# Side-chain replacements in a minibinder against a ferredoxin-type protein

The surface covered by the binder was a patchwork of loops and helices on a 4Fe-4S ferredoxin-type domain-containing protein from Eubacteriales. It combined nonpolar side chains with asparagines, a tyrosine and several positively charged residues.

Target sequence: MKELFYPDKEKCIRCRWCAEICPMGVIDLTKDGYPTPVEEAFNLCINCGYCVDVCESAAFYHAVRKRNTTSKAAKKRLQRKREVNKLLGKPYKRL

Starting binder, a helical design of 86 residues: QHKSQNDMVEMAVNFLNNQGLTKTAKEFEKLANLSDKEYVRKAKKALKSKSRIVRLAASFLLSTSDALSEKERDKYMQRMHDILDQ

In silico complex, binder last:
């Protein structure tokens, strides 16, 4: 079975944006700071592609989605989640 | 058999079951092995659901369908993002 997603560790800057943006919370981090799927990720992922799109180093590969360089939706989502978390002092809301 | 279509249906079914929508997941299972025309038609019908979760699953299926043009798939991916950001 193919992995749902994986990083190119040579390009990944370990910024954690992919994990932060994920609406389903299926992206965990290894102890070295690289994205890795949680155990139930295939069952929980909605294949929205935010994780791929938000990765400015183009290091995130997803089984279903290719990076969309013309859409601003991923950056807007990340900014909104950060603004809400800052105001409430709590983790982002999952779907 | 539509191998890619069936893989996408399986993913949507798993998602719906995980969200507790087991009856709807059974309806989505019926999308497997449909003709391109019937698959798209039924997915578009599901996009009209009152359930945000069902609309997400439907938009996923349409955004990955080889029966649609790249432009149409992109439109449904944008729809999926709009639903997520509501």
């Amino acid at each position: 079975m193919k992995e749902l997603f994986y990083p190119d560790k040579e390009k990944c800057i370990r910024c954690r944006w992919c994990a932060e943006i994920c609406p389903m919370g299926v992206i965990d981090l290894t102890k070295d700071g690289y994205p890795t799927p949680v155990e139930e990720a295939f069952n929980l992922c909605i294949n929205c592609g935010y994780c791929v799109d938000v990765c400015e180093s183009a290091a995130f590969y997803h089984a279903v989605r290719k990076r969309n360089t013309t859409s601003k939706a991923a950056k807007k989502r990340l900014q909104r989640k950060r603004e809400v978390n800052k105001l409430l002092g709590k983790p982002y809301k999952r779907l | 058999q539509h191998k890619s279509q069936n893989d996408m249906v399986e993913m949507a079914v798993n998602f719906l079951n995980n969200q507790g929508l087991t009856k709807t997941a059974k309806e989505f299972e019926k999308l497997a092995n449909l003709s391109d025309k019937e698959y798209v038609r039924k997915a578009k019908k599901a996009l009209k659901s009152k359930s945000r979760i069902v609309r997400l699953a439907a938009s996923f299926l349409l955004s990955t369908s080889d029966a649609l043009s790249e432009k149409e798939r992109d439109k449904y991916m944008q729809r999926m993002h709009d639903i997520l950001d509501q």

Every structure and every effect on binding described here was computed, not measured.

In the starting model, the binder's first helix lay against target L44, I46, V64 and L95, and its fourth met target N47, R65 and L95. Its fifth helix covered target P23, I46, C48 and Y50 and reached the target arginines R65, R77 and R80. Each trial modified the running best, which was initially this design.

## Trial 1: M77→L

Binder M77, in the fifth helix, rested against target R65. Replacing it with leucine was predicted to improve binding, and the variant became the running best. L77 kept the same partner, while binder L56 lost touch with target L95. A less flexible side chain may have cost less to hold in place, but the contacts themselves did not explain the gain.

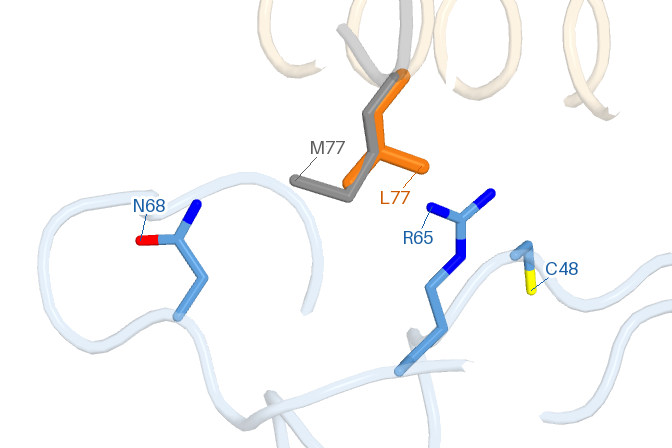
M77→L, with the old side chain in gray, the new one in orange, and target C48, R65 and N68 in blue. Each close-up shows one of several predicted models, with close polar atoms joined by dashes; the text counts only contacts that most of the models share.

## Trial 2: R52→A and D85→I

Binder R52, in the fourth helix, only grazed target L95. Binder D85, in the fifth, hydrogen-bonded to target Y50 and formed salt bridges with target R77 and R80. The variant ranked far worse and was dropped. The model could not place it reliably. Losing a negative charge beside the arginines was a plausible cause, although the effect of R52→A could not be separated.

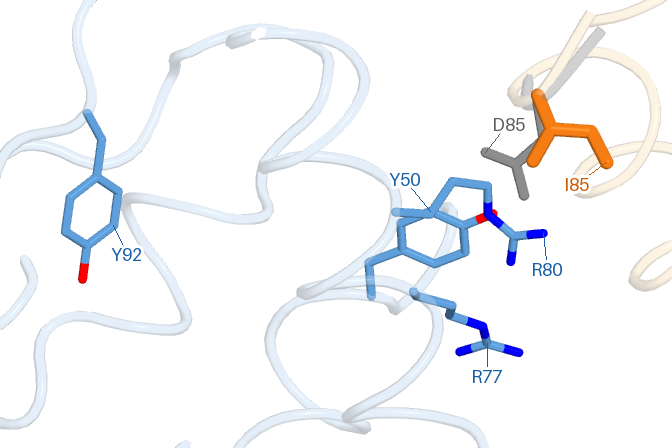
D85→I beside target Y50, R77, R80 and Y92.

## Trial 3: F15→Y

In the binder's first helix, F15 lay on target I46. Tyrosine was predicted to be tolerated, with no real advantage, so phenylalanine stayed. The new ring still covered I46, which probably explained the similar result, although the backbone of binder H81 lost a hydrogen bond to target Y50.

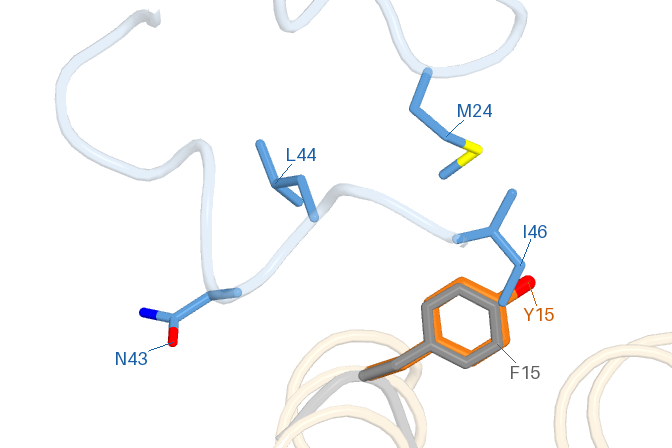
F15→Y near target M24, N43, L44 and I46.

## Trial 4: M8→R and L84→M

Binder M8, in the first helix, brushed target V64, whereas L84, in the fifth, nestled among target P23, I46, C48 and Y50. Together the replacements were predicted to be severely damaging, and neither was kept. No dependable bound arrangement emerged. Either a charge near a nonpolar residue or a longer chain in a close-fitting site could have been responsible.

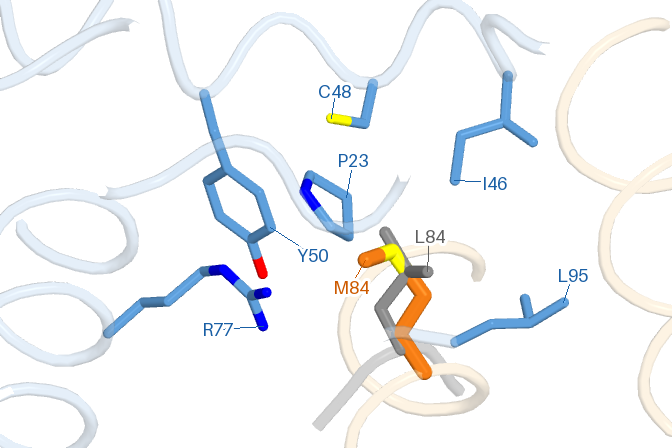
L84→M, overlaid on the earlier design's pose, among target P23, I46, C48 and Y50.

## Trial 5: M80→L and L84→V

Binder M80 touched target I46 and C48, as did L84 a helical turn away, which also reached target P23 and Y50. This variant was more likely to bind, by the model, and became the running best. L80 retained C48, V84 retained P23 and Y50, and binder H81 gained packing against C48. Both new residues lost I46, so any benefit may have come from how the helix settled as a whole.

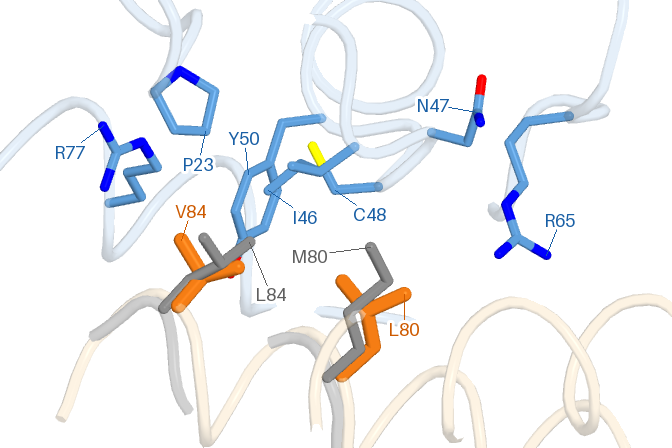
L84→V and M80→L facing target P23, I46, C48 and Y50.

## Trial 6: F15→D

Aspartate replaced the binder ring that covered target I46. It was predicted to impair binding greatly, and F15 was retained. The variant had no trustworthy position on the target. Since tyrosine had been tolerated, the likely problem was the exchange of a large aromatic surface for a small charged group beside an isoleucine.

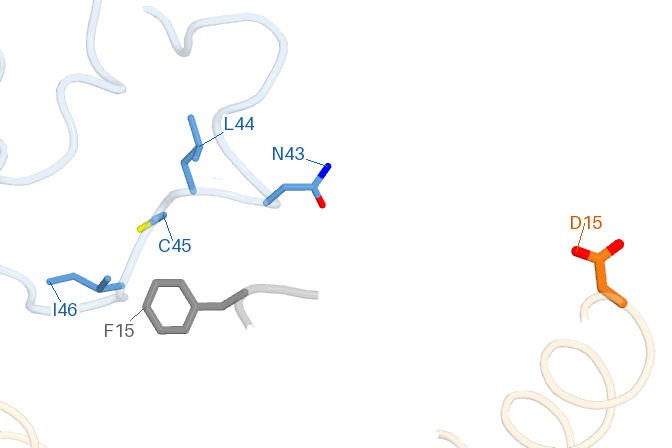
F15→D, overlaid on the earlier design's pose, near target N43, L44, C45 and I46.

## Trial 7: F60→Y and H81→L

Binder F60, in the fourth helix, leaned on target N47. Binder H81 packed against target C48 and Y50, hydrogen-bonding to the backbone of C48 and, through its own backbone, to Y50. The pair ranked far worse and was discarded. Its placement was too uncertain to assign contacts. Leucine's side chain cannot form hydrogen bonds, which offered one explanation, but the added hydroxyl at position 60 may also have mattered.

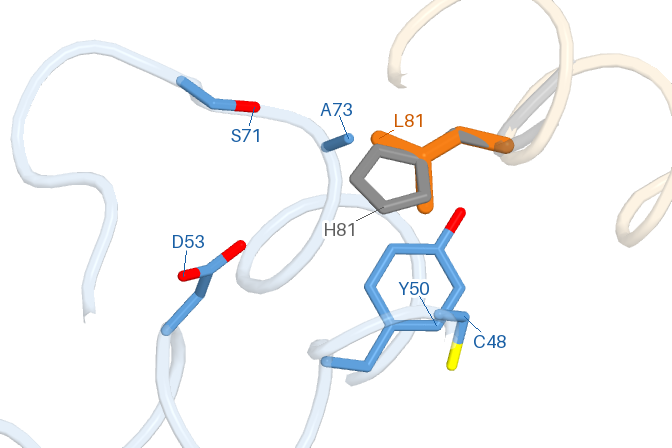
H81→L, superimposed on the earlier design's pose, beside target C48, Y50 and D53.

## Trial 8: F15→H and F60→H

Histidines replaced the binder phenylalanines lying on target I46 and N47, respectively. By the model, the variant was much less likely to bind, and the running best stood. No convincing complex was obtained. A more polar ring at position 15 may have suited I46 poorly, consistent with the aspartate result, though the trial did not isolate it.

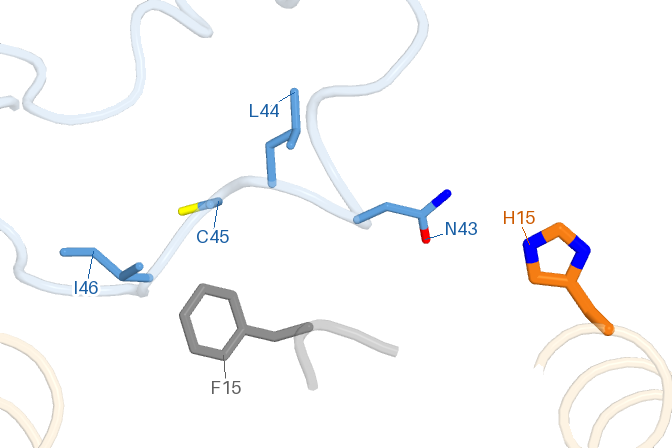
F15→H, superimposed on the earlier design's pose, near target N43, L44, C45 and I46.

## Trial 9: L77→G and H81→M

Binder L77 rested on target R65, and H81 bridged target C48 and Y50. These replacements were predicted to be highly damaging and were not carried forward. The binding geometry was left unresolved. Glycine removes side-chain packing and tends to destabilize helices, while methionine lacks histidine's ring nitrogens, so either could have contributed.

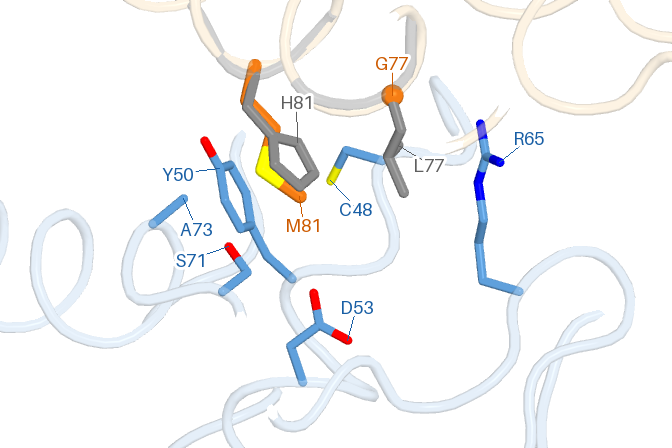
H81→M and L77→G, overlaid on the earlier design's pose, with target C48, Y50 and R65.

## Trial 10: D85→E

Glutamate lengthened the binder's acidic side chain facing target Y50, R77 and R80. The variant ranked about level with the running best, which kept D85. E85 preserved the hydrogen bond to Y50 and the salt bridge to R80, but not the bridge to target R77, which now hydrogen-bonded to binder H81. Conserving the charge probably made the extra length acceptable.

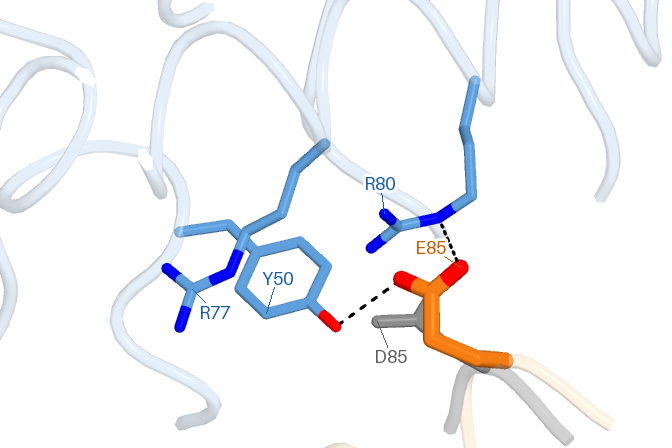
D85→E beside target Y50, R77 and R80.

## Trial 11: L80→I and H81→D

Binder L80 and H81 both touched target C48, and H81 also met target Y50. The replacements were predicted to impair binding sharply and were set aside. The model found no reliable fit. Aspartate cannot normally donate a side-chain hydrogen bond, and isoleucine suits helices less well than leucine. Each variant lacking H81 had fared badly, suggesting a need for it, though each carried a second change.

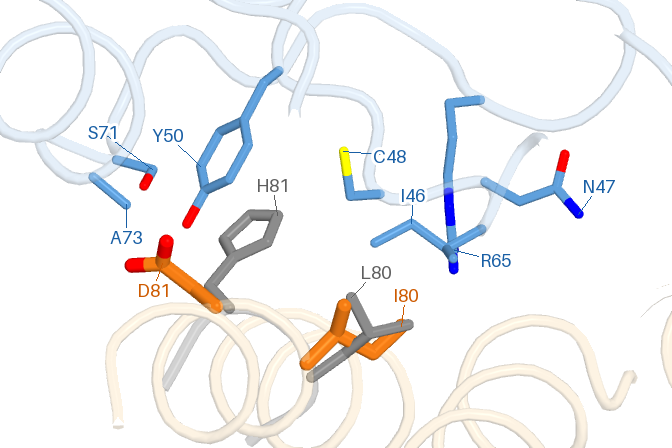
H81→D and L80→I, laid over the earlier design's pose, near target I46, N47, C48 and Y50.

## Trial 12: M11→S

Binder M11, in the first helix, contacted target M1 and V64 in the running best. With serine there, the design ranked far worse, so methionine stayed. The binder could no longer be positioned with confidence. Serine was probably too short and polar to fill the space methionine had occupied.

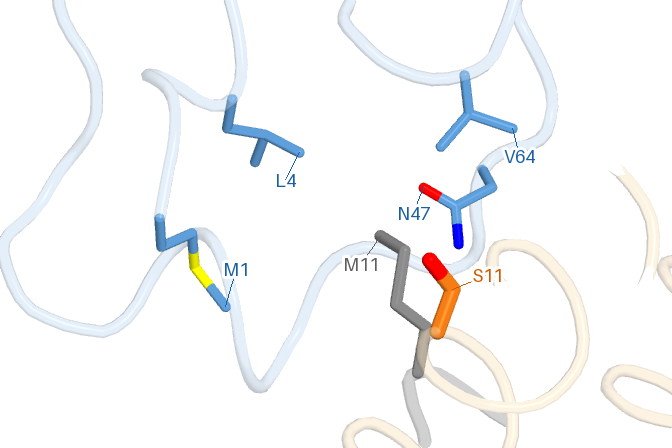
M11→S with target M1, L4, N47 and V64.

## Trial 13: F60→N and V84→L

Binder F60 lay against target N47, and V84 against target P23 and Y50. The combination was predicted to be advantageous and became the running best. N60 added a hydrogen bond to N47, while the restored L84 regained target I46 and C48. Binder M11 shifted from target V64 to N47, and binder F15 reached target M24. Both the pairing of amides and the fuller nonpolar packing may have helped.

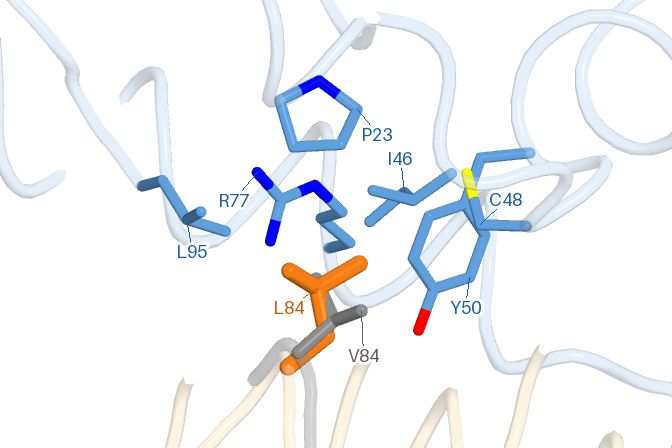
V84→L among target P23, I46, C48 and Y50.

## Trial 14: L56→I

Binder L56, in the fourth helix, had no consistent partner on the target. Isoleucine was predicted to leave binding essentially unchanged and was not adopted. I56 reached target I46 and binder L77 touched target N68, but binder L84 lost target P23. The gains and loss may have offset one another.

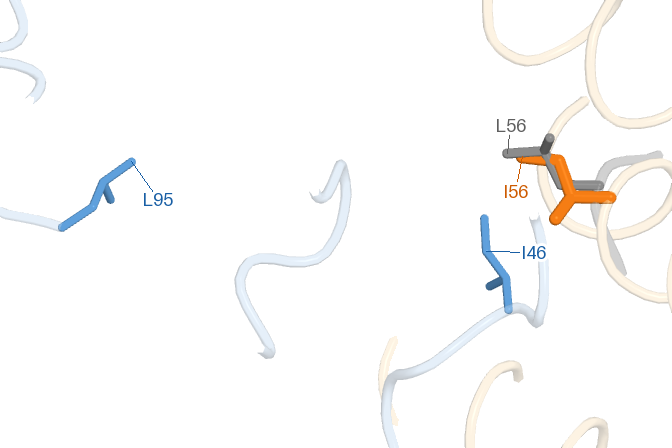
L56→I near target I46 and L95.

## Trial 15: M11→I and L80→I

Binder M11 now sat against target F42, C45 and N47, and L80 against target C48. The variant was less likely to bind, by the model, and was dropped. I80 still touched C48, but I11 traded methionine's partners for target N43. Despite new contacts elsewhere, the shorter, branched chain at position 11 may have fitted less well, and a cost at position 80 could not be excluded.

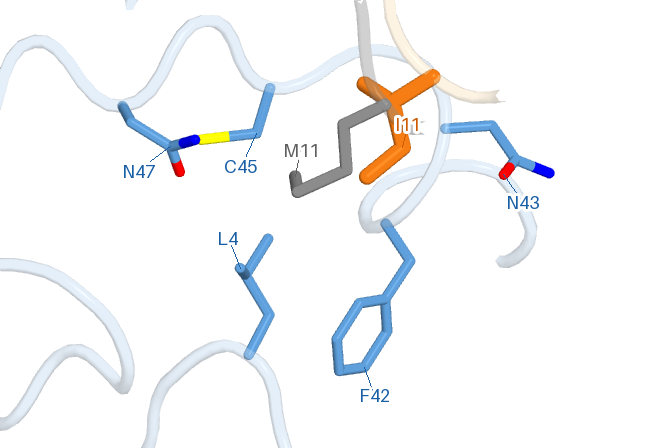
M11→I beside target F42, N43, C45 and N47.

## Trial 16: L56→I and L80→M

Binder L56 lacked a stable contact, and L80 touched only target C48. Together these replacements were predicted to improve binding, giving a new running best. Both I56 and M80 reached target I46, and M80 kept C48. Binder R52 gained a hydrogen bond to the backbone of target L95, and binder E70 a salt bridge to target K66, while binder D85 lost its bond to target Y50. Because L56→I alone had been neutral, methionine's longer reach probably supplied the gain, possibly in cooperation with I56.

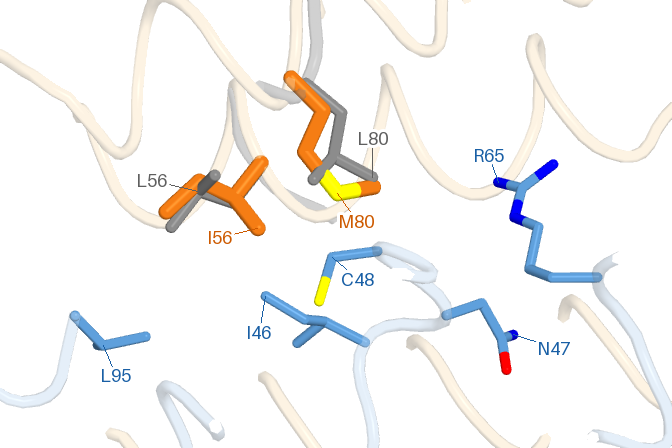
L80→M and L56→I around target I46, C48 and L95.

## Trial 17: L77→Y and D85→Q

Binder L77 lay against target C48 and R65, while D85 now only skimmed target R80 and Y92. The variant ranked far worse and was rejected. Y77 added a hydrogen bond to the C48 backbone and contact with target N68, and Q85 made only glancing contacts. However, binder R52 and E70 lost their new interactions, and the backbone of binder S63 lost its hydrogen bond to R65. The bulky ring may have displaced the helix, or the lost negative charge may have mattered.

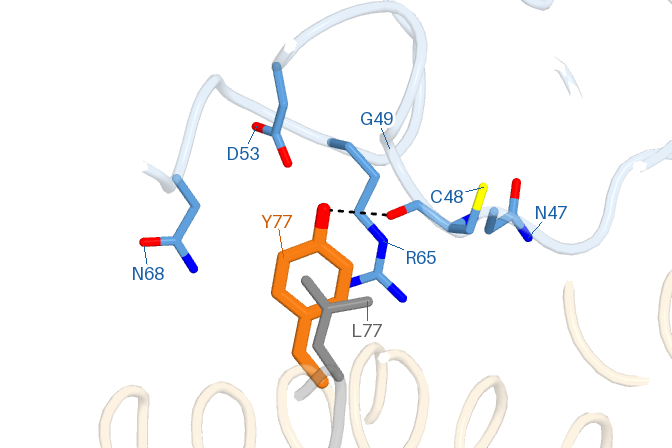
L77→Y beside target C48, R65 and N68.

## Trial 18: M80→L and Q86→E

Binder M80 covered target I46 and C48, and the backbone of the terminal Q86 hydrogen-bonded to target K93. The pair was predicted to impair binding, leaving the running best in place. L80 lost I46, E86 found no lasting partner, and binder R52 and E70 again lost their polar links. Reduced coverage of I46 was a possible cause, but leucine had been part of an improvement in trial 5, so its surroundings or Q86→E likely mattered.

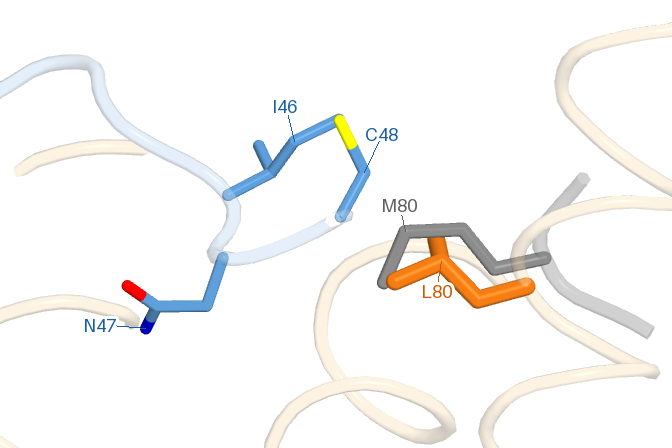
M80→L against target I46, N47 and C48.

## Trial 19: E10→F and T64→V

Binder E10, in the first helix, rested on target F42, and binder T64, in the fourth, lightly touched target V64 and R65. The replacements were predicted to be tolerated but offered no advantage and were not kept. F10 made no persistent contact, and the new valine remained peripheral. Binder N60 lost its packing against target N47, and binder E70 its salt bridge. The added nonpolar surface probably achieved little because it went largely unused.

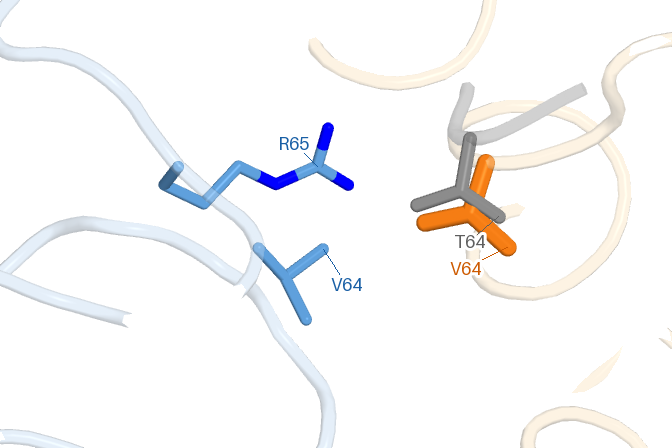
Binder T64→V near target V64 and R65.

## The best design and what the target favored

The design from trial 16 was the best overall. It ranked far better than the start and had a confidently predicted interface. Its net replacements were L56→I, F60→N and M77→L, since positions 80 and 84 had returned to their starting residues.

Final sequence: QHKSQNDMVEMAVNFLNNQGLTKTAKEFEKLANLSDKEYVRKAKKALKSKSRIVRIAASNLLSTSDALSEKERDKYLQRMHDILDQ

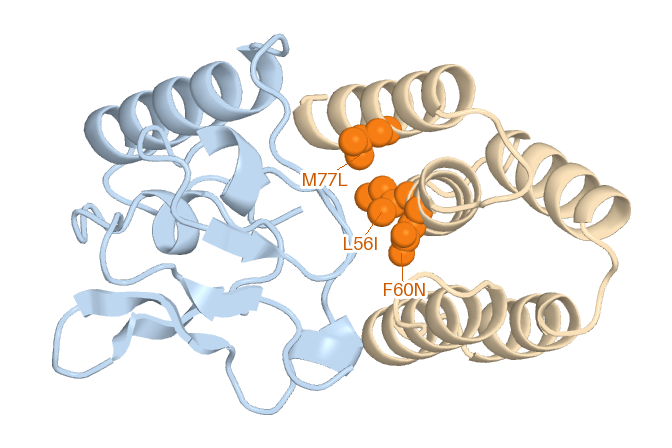
The final complex, with the target in pale blue, the binder in pale orange, and side chains that differ from the start as orange spheres.

The predictions favored a binder that surrounded the target's I46–C48 loop with nonpolar side chains. In the first helix, this meant phenylalanine or tyrosine at position 15 against target I46, and a long methionine at 11 against target F42, C45 and N47. Binder I56, M80 and L84 completed the cover of I46, although preferences at 80 and 84 appeared to depend on accompanying changes. Leucine was favored at 77, beside target R65.

Favored polar residues had specific partners. Binder N60 hydrogen-bonded to target N47, binder H81 to the backbone of target C48, and binder S63 to target R65. Either acidic residue suited position 85 near the target's arginines. These preferences were less certain, because S63 was never varied, and changes to positions 60 and 81, or to the charge at 85, always came with another replacement.

The predictions argued most directly against small polar or charged residues at binder positions 11 and 15. Paired replacements also cautioned against removing H81, neutralizing position 85, or placing glycine or a bulky ring at 77.